The target is an HPr family phosphocarrier protein from a Planctomycetaceae bacterium.

Target sequence: MSVSMGKSQTETRSVELCLEQGLHLRVCSLLVSIVTPFDGSVKISHQDRTADATSMFELLQLVALKGAVLEIEANGNDPTSVIDQIEEVLSGKREY

Starting nanobody, numbered sequentially along the chain: QVQLQESGGGLVQPGGSLRLSCAASGSTDSINLTGWYRQDPGKGRELVALIFNDGDTSYAGSVKGRFTISRDNAKNTVYLEMSSLKPEDTAVYYCNAMIIDRGFVTRNFWGQGTQVTVSS

Backbone model:
Amino acid sequence: MSVSMGKSQTETRSVELCLEQGLHLRVCSLLVSIVTPFDGSVKISHQDRTADATSMFELLQLVALKGAVLEIEANGNDPTSVIDQIEEVLSGKREY
Amino acid sequence: QVQLQESGGGLVQPGGSLRLSCAASGSTDSINLTGWYRQDPGKGRELVALIFNDGDTSYAGSVKGRFTISRDNAKNTVYLEMSSLKPEDTAVYYCNAMIIDRGFVTRNFWGQGTQVTVSS
Repeated sequence: MSVSMGKSQTETRSVELCLEQGLHLRVCSLLVSIVTPFDGSVKISHQDRTADATSMFELLQLVALKGAVLEIEANGNDPTSVIDQIEEVLSGKREY
Repeated sequence: QVQLQESGGGLVQPGGSLRLSCAASGSTDSINLTGWYRQDPGKGRELVALIFNDGDTSYAGSVKGRFTISRDNAKNTVYLEMSSLKPEDTAVYYCNAMIIDRGFVTRNFWGQGTQVTVSS
């Protein structure tokens, strides 16, 4: 049986929030739905605030409005895929 | 507990249509969000479509305008209607249901998956 330790990777990306109403409850629910099945951890930061992306309360507390630059950090298996999905939401390319 | 059963996958030609079903049984009153995900081997699961309790929906950009998620509360079943299918839509499709209590996901449940293959 192989050891799984070589599959965890870290990726970061900066994304501008393009949503007219910012990072509101409905958007946070969507982000949680993207991140919850991810095998790893995701953090989203706005200025000096950092949120665990599986927590709707922490995401709301980022107080991010349209134009905010958010830093996404994903550590786990296939972090590029989860960050791509998050970016699609934040950039306004996903249905609202 | 909640059990999810997917059905409706299969082989279809490009441009074709399929309807996937996700039947939920058990303690379904607490479900807040239901979604369809898809996965290629060795990769993470991509959220394809999501339906909220109030009926609002969200779609990945790659499927917007082609896929429709809907819910039949009487049957405890969520559907994914797929049209204009492309080879890139080939994947195992999974249904997921989430229970959110006071802002936290307290549980989520997966079905076993249904294969969709789009090829000529």

All structures and effects on binding described here come from computation and have not been measured.

## Mutant 1: S30G

S30G is expected to help binding. Neither serine nor glycine at this CDR1 position makes a lasting contact with the target, so contacts do not explain the gain. This mutant becomes the parent.

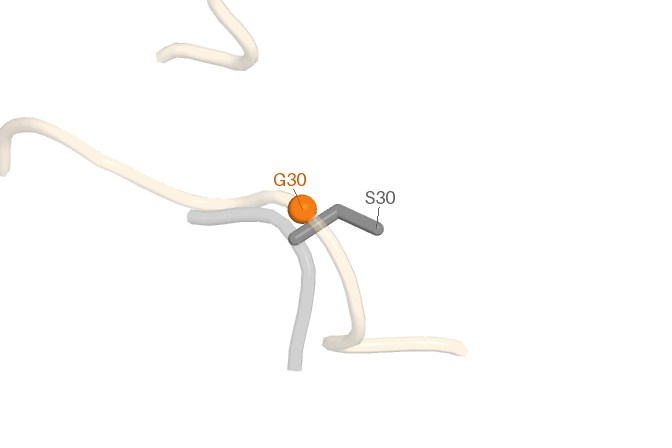
S30G, with no target residue near enough to draw; close-ups show the old side chain in gray, the new one in orange and target residues in blue. Throughout, dashed lines are the polar contacts of just the one model drawn; a bond that most other predictions lack is treated as absent in the text.

## Mutant 2: Y59D/N108G

Y59D/N108G is a far poorer predicted binder. In the parent, Y59 of CDR2 only grazes target R94 and E95, and N108 of CDR3 grazes target T36. The mutant cannot be placed reliably on the target. Such light contacts do little to explain the loss, and neither substitution can be singled out.

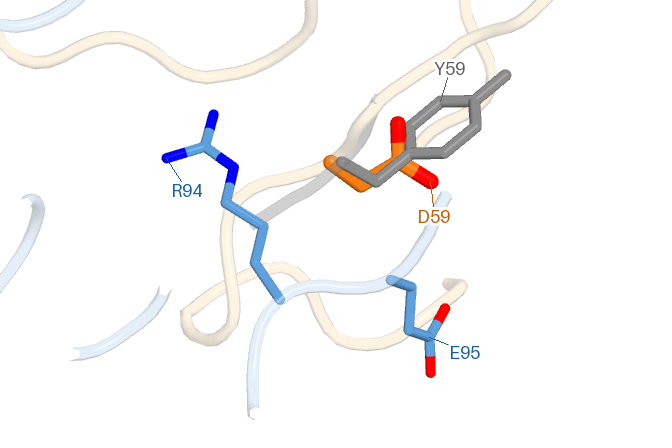
Y59D with target R94 and E95.

## Mutant 3: T57A/S58R

The CDR2 pair T57A/S58R is expected to hurt greatly. Binder S58 rests against target L30 and hydrogen-bonds to R94 and the E95 backbone, whereas arginine only brushes R26 and L30. A57 gives up a marginal contact with target E95, and framework contacts with target D78 and R94 disappear. A long, positive side chain may be ill suited to a site flanked by arginines, although T57A could also contribute.

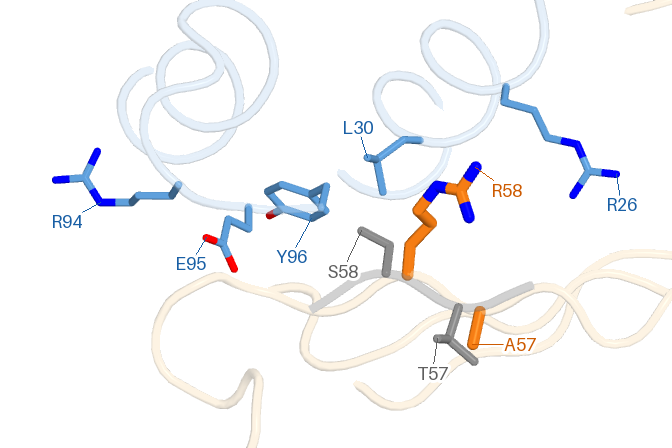
T57A/S58R with target R26, L30, R94, E95 and Y96.

## Mutant 4: F52S/N108Q

F52S/N108Q binds much more poorly in the prediction, and no dependable binding arrangement emerges. The parent's F52, in CDR2, lies against R26 on a target helix. Serine removes that broad ring surface, a plausible cost, but its effect cannot be separated from that of lengthening binder residue 108 near target T36.

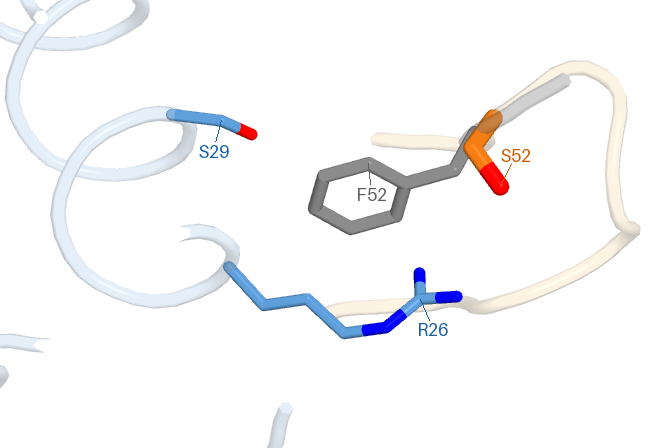
F52S with target R26 and S29.

## Mutant 5: S58Y/N108H

S58Y/N108H is a better predicted binder. Y58 keeps the contact with target L30 and trades the serine's hydrogen bonds for packing against target Y96. H108 settles against target T36, which asparagine hardly reached.

The binder also shifts. Its D56 forms a salt bridge with target R94, and its T57 backbone hydrogen-bonds to the same residue, while framework contacts with target D78, Q85 and R94 are lost. The two rings may fill the interface more fully, though their shares of the gain are unknown. Both are carried forward with S30G as the new parent.

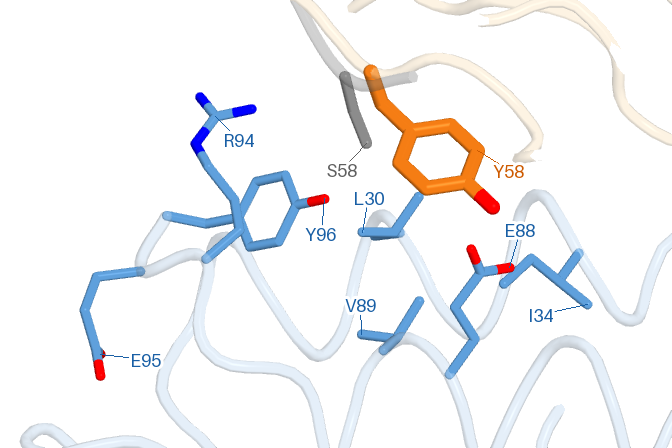
S58Y with target L30, I34, E88, V89, R94, E95 and Y96.

## Mutant 6: F52E

F52E alone is expected to hurt severely, leaving the binder's position on the target uncertain. Glutamate could in principle pair with target R26, but the result suggests that an opposite charge cannot replace the flat ring lying against that arginine.

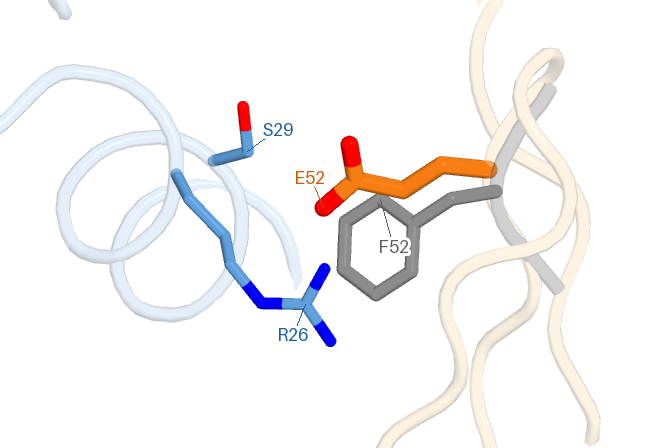
F52E with target R26 and S29.

## Mutant 7: Y58H

Predicted binding falls sharply with Y58H. Histidine still meets target L30 but no longer contacts Y96, and binder D56 and T57 lose their links to target R94. Added packing by binder F52 and M98 does not compensate. The smaller, more polar ring appears unable to span the helix at L30 and the target's terminal loop as tyrosine does.

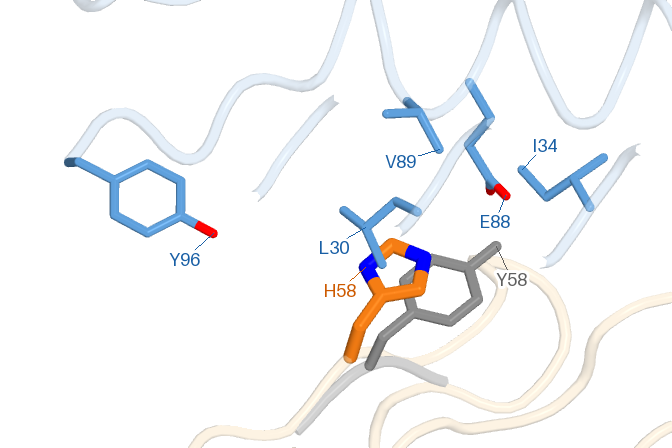
Y58H with target L30, I34, E88, V89 and Y96.

## Mutant 8: F52L/Y58F

Together, F52L and Y58F give a much poorer predicted binder with no reliably modelled interface. One removes the ring beside target R26, and the other removes the hydroxyl from the ring contacting target L30 and Y96. The pair does not establish whether that hydroxyl matters.

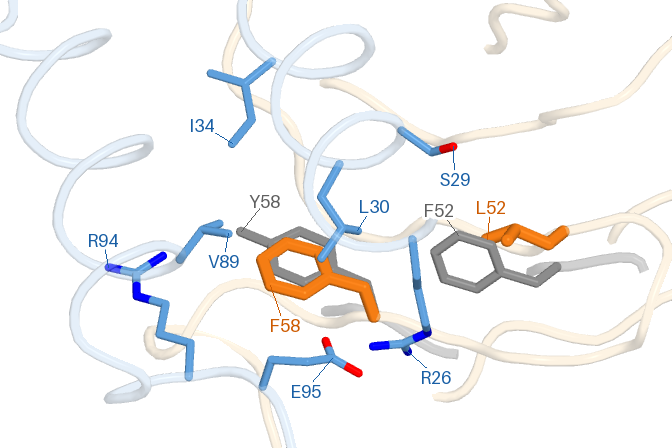
F52L/Y58F with target R26, S29, L30, I34, V89, R94 and E95.

## Mutant 9: F52L/T106S

F52L/T106S is also expected to hurt substantially. L52 leaves target R26 and only skims S29, while S106 in CDR3 loses the threonine's faint contacts with target V32, T54 and M56. The binder shifts, breaking the salt bridge from its D54 to target R26 and the links from its D56 and T57 to target R94.

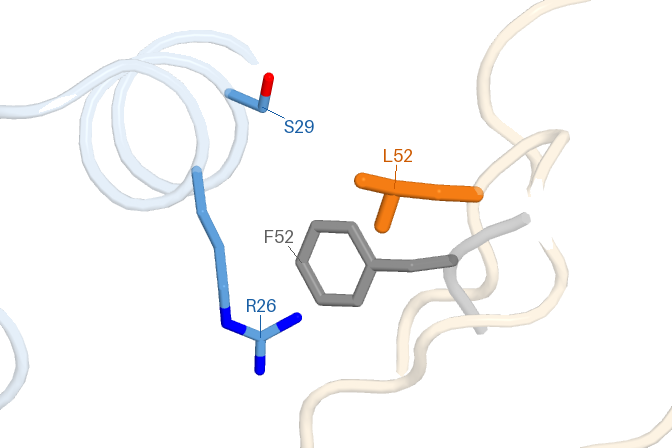
F52L with target R26 and S29.

## Mutant 10: F52L

On its own, F52L makes a far poorer predicted binder. Leucine makes only glancing contact with target R26 and S29, and binder D56 and T57 again release target R94, although K64 and M98 gain packing elsewhere. Hydrophobicity alone thus seems insufficient at position 52. This substitution could account for the two preceding losses, so they say little about Y58F or T106S.

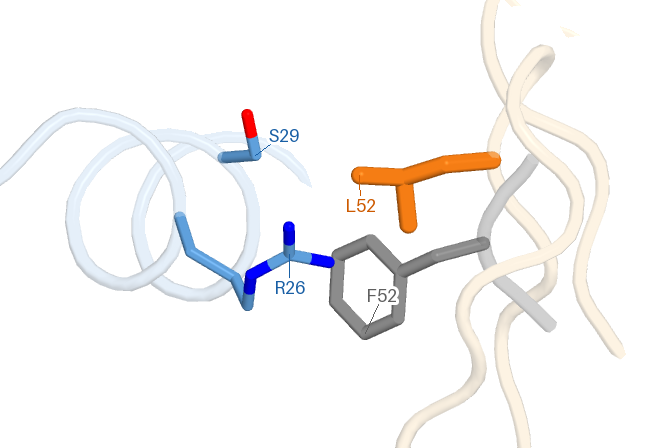
F52L alone, with target R26 and S29.

## Mutant 11: L50F/F104V

A large drop in predicted binding follows L50F/F104V. In CDR2, F50 adds target L30 to the leucine's contact with S33. In CDR3, V104 loses touch with the hydrophobic patch of target L25, F57 and L60 that phenylalanine covers. Uncovering this patch is a likely cost, but the larger side chain at position 50 may share the responsibility.

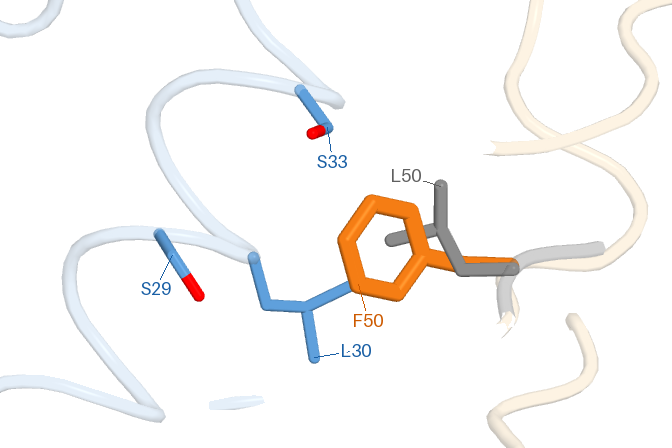
L50F with target S29, L30 and S33.

## Mutant 12: F52G

F52G is expected to hurt badly, and the complex can no longer be modelled with confidence. Glycine offers no side chain to target R26 and may also loosen CDR2. The outcome is consistent with a need for an aromatic ring here.

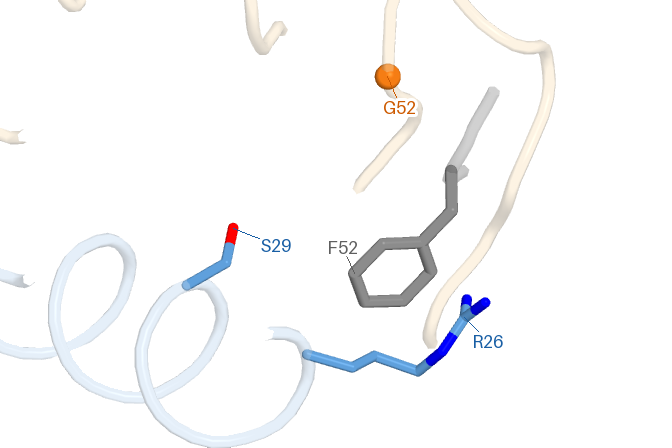
F52G with target R26 and S29.

## Mutant 13: L50Y

L50Y is a poorer predicted binder. Tyrosine contacts target L30 as well as S33, and binder F52 gains contacts with target L30 and Y96, but binder I100 separates from target M56. A ring at position 50 may crowd the helix and disturb the seating of CDR3, so added contacts need not mean a better fit.

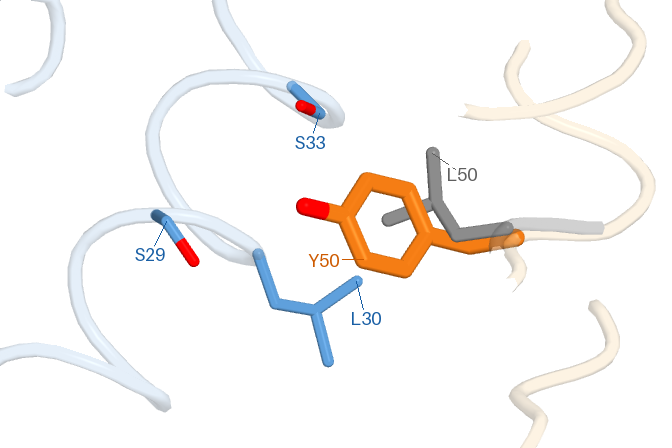
L50Y with target S29, L30 and S33.

## Mutant 14: F52W

F52W is expected to help. Tryptophan keeps the packing against target R26, extends it to L30 and hydrogen-bonds to S29, while binder F104 gains contact with target M56. The indole supplies a wider aromatic face and an NH donor, which plausibly suits this partly polar stretch of helix. F52W is carried forward into the parent.

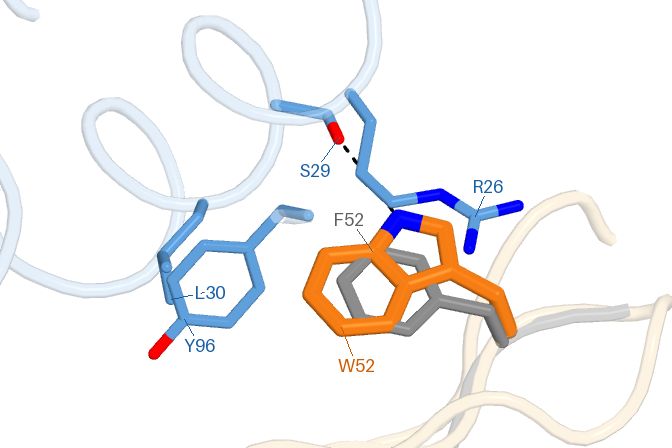
F52W with target R26, S29, L30 and Y96.

## Mutant 15: D56N

D56N leaves predicted binding essentially unchanged. The CDR2 aspartate forms salt bridges with target R26 and R94, whereas asparagine simply lies against R26. Binder H108 also loses its hydrogen bond to target T36. The charge at position 56 therefore appears dispensable in this parent, perhaps because water competes for such salt bridges. The parent keeps D56.

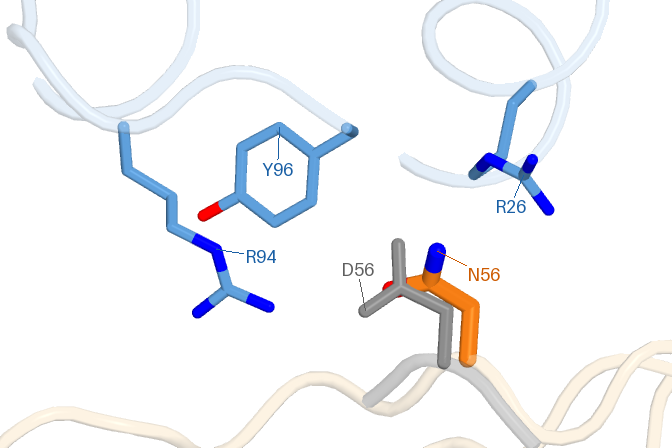
D56N with target R26, R94 and Y96.

## Mutant 16: L33Y/I100V

L33Y/I100V is expected to hurt. In CDR1, L33 only brushes target S29 and S33, while tyrosine presses against S29 and hydrogen-bonds to its backbone. The shorter V100 in CDR3 retains contact with target M56, and the framework gains contacts with target E88 and P37. These changes do not explain the decline, which cannot be assigned to either substitution.

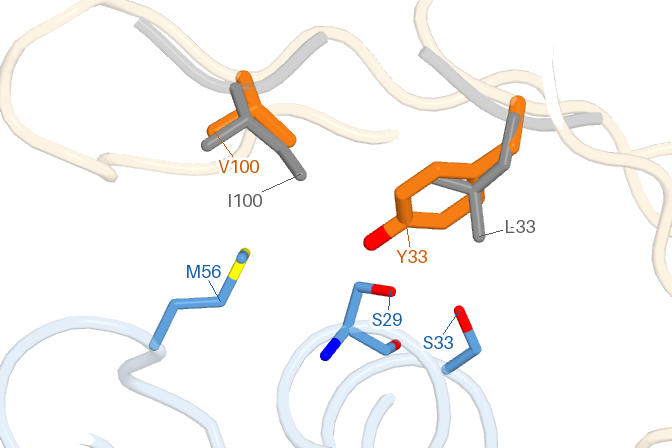
L33Y/I100V with target S29, S33 and M56.

## Mutant 17: Y58L/F104G

Y58L/F104G yields a far poorer predicted binder whose placement is unresolved. It removes both the ring spanning target L30 and Y96 and the ring covering target L25, M56, F57 and L60. Either loss could be responsible.

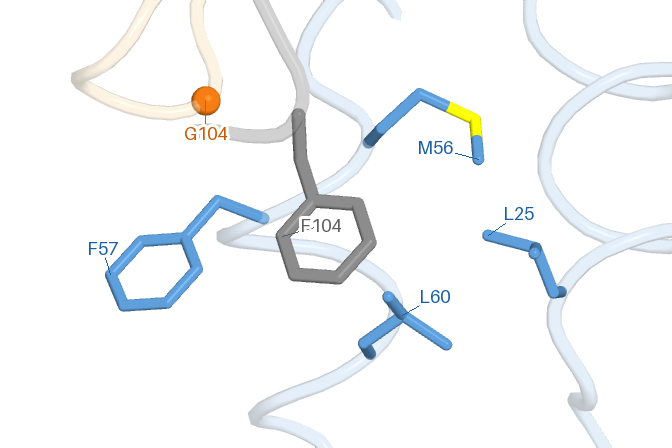
F104G with target L25, M56, F57 and L60.

## The best design and what the target favors

The best design is mutant 14, carrying S30G/F52W/S58Y/N108H. It is a far better predicted binder than the starting nanobody, and its interface is modelled with confidence.

Final sequence: QVQLQESGGGLVQPGGSLRLSCAASGSTDGINLTGWYRQDPGKGRELVALIWNDGDTYYAGSVKGRFTISRDNAKNTVYLEMSSLKPEDTAVYYCNAMIIDRGFVTRHFWGQGTQVTVSS

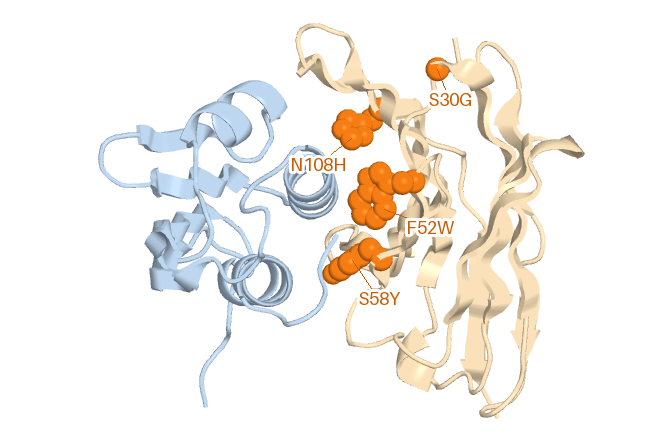
The whole final complex, with the target in pale blue, the binder in pale orange and side chains that differ from the start as orange spheres.

The predictions favor large aromatic side chains in CDR2 against the target helix bearing R26, S29 and L30. At binder position 52, tryptophan does best, followed by phenylalanine, while leucine, glutamate and glycine are strongly disfavored. At position 58, tyrosine reaches both target L30 and Y96 and far outperforms histidine. Position 50, facing target L30 and S33, prefers leucine to tyrosine.

In CDR3, the predictions support keeping F104 on the hydrophobic patch of target L25, M56, F57 and L60, with I100 beside M56 and H108 against T36, although none of these positions is varied alone. Framework Y37, R45 and L47 complete the interface around target S33, I34 and P37. Away from the interface, glycine is favored over serine at binder position 30.

Binder D54 and D56 complement target R26, with D56 also reaching R94, but a neutral asparagine serves about as well at position 56. The changes to avoid are shrinking the rings at positions 52, 58 and probably 104, substituting charge for aromatic packing, and adding bulk at position 50.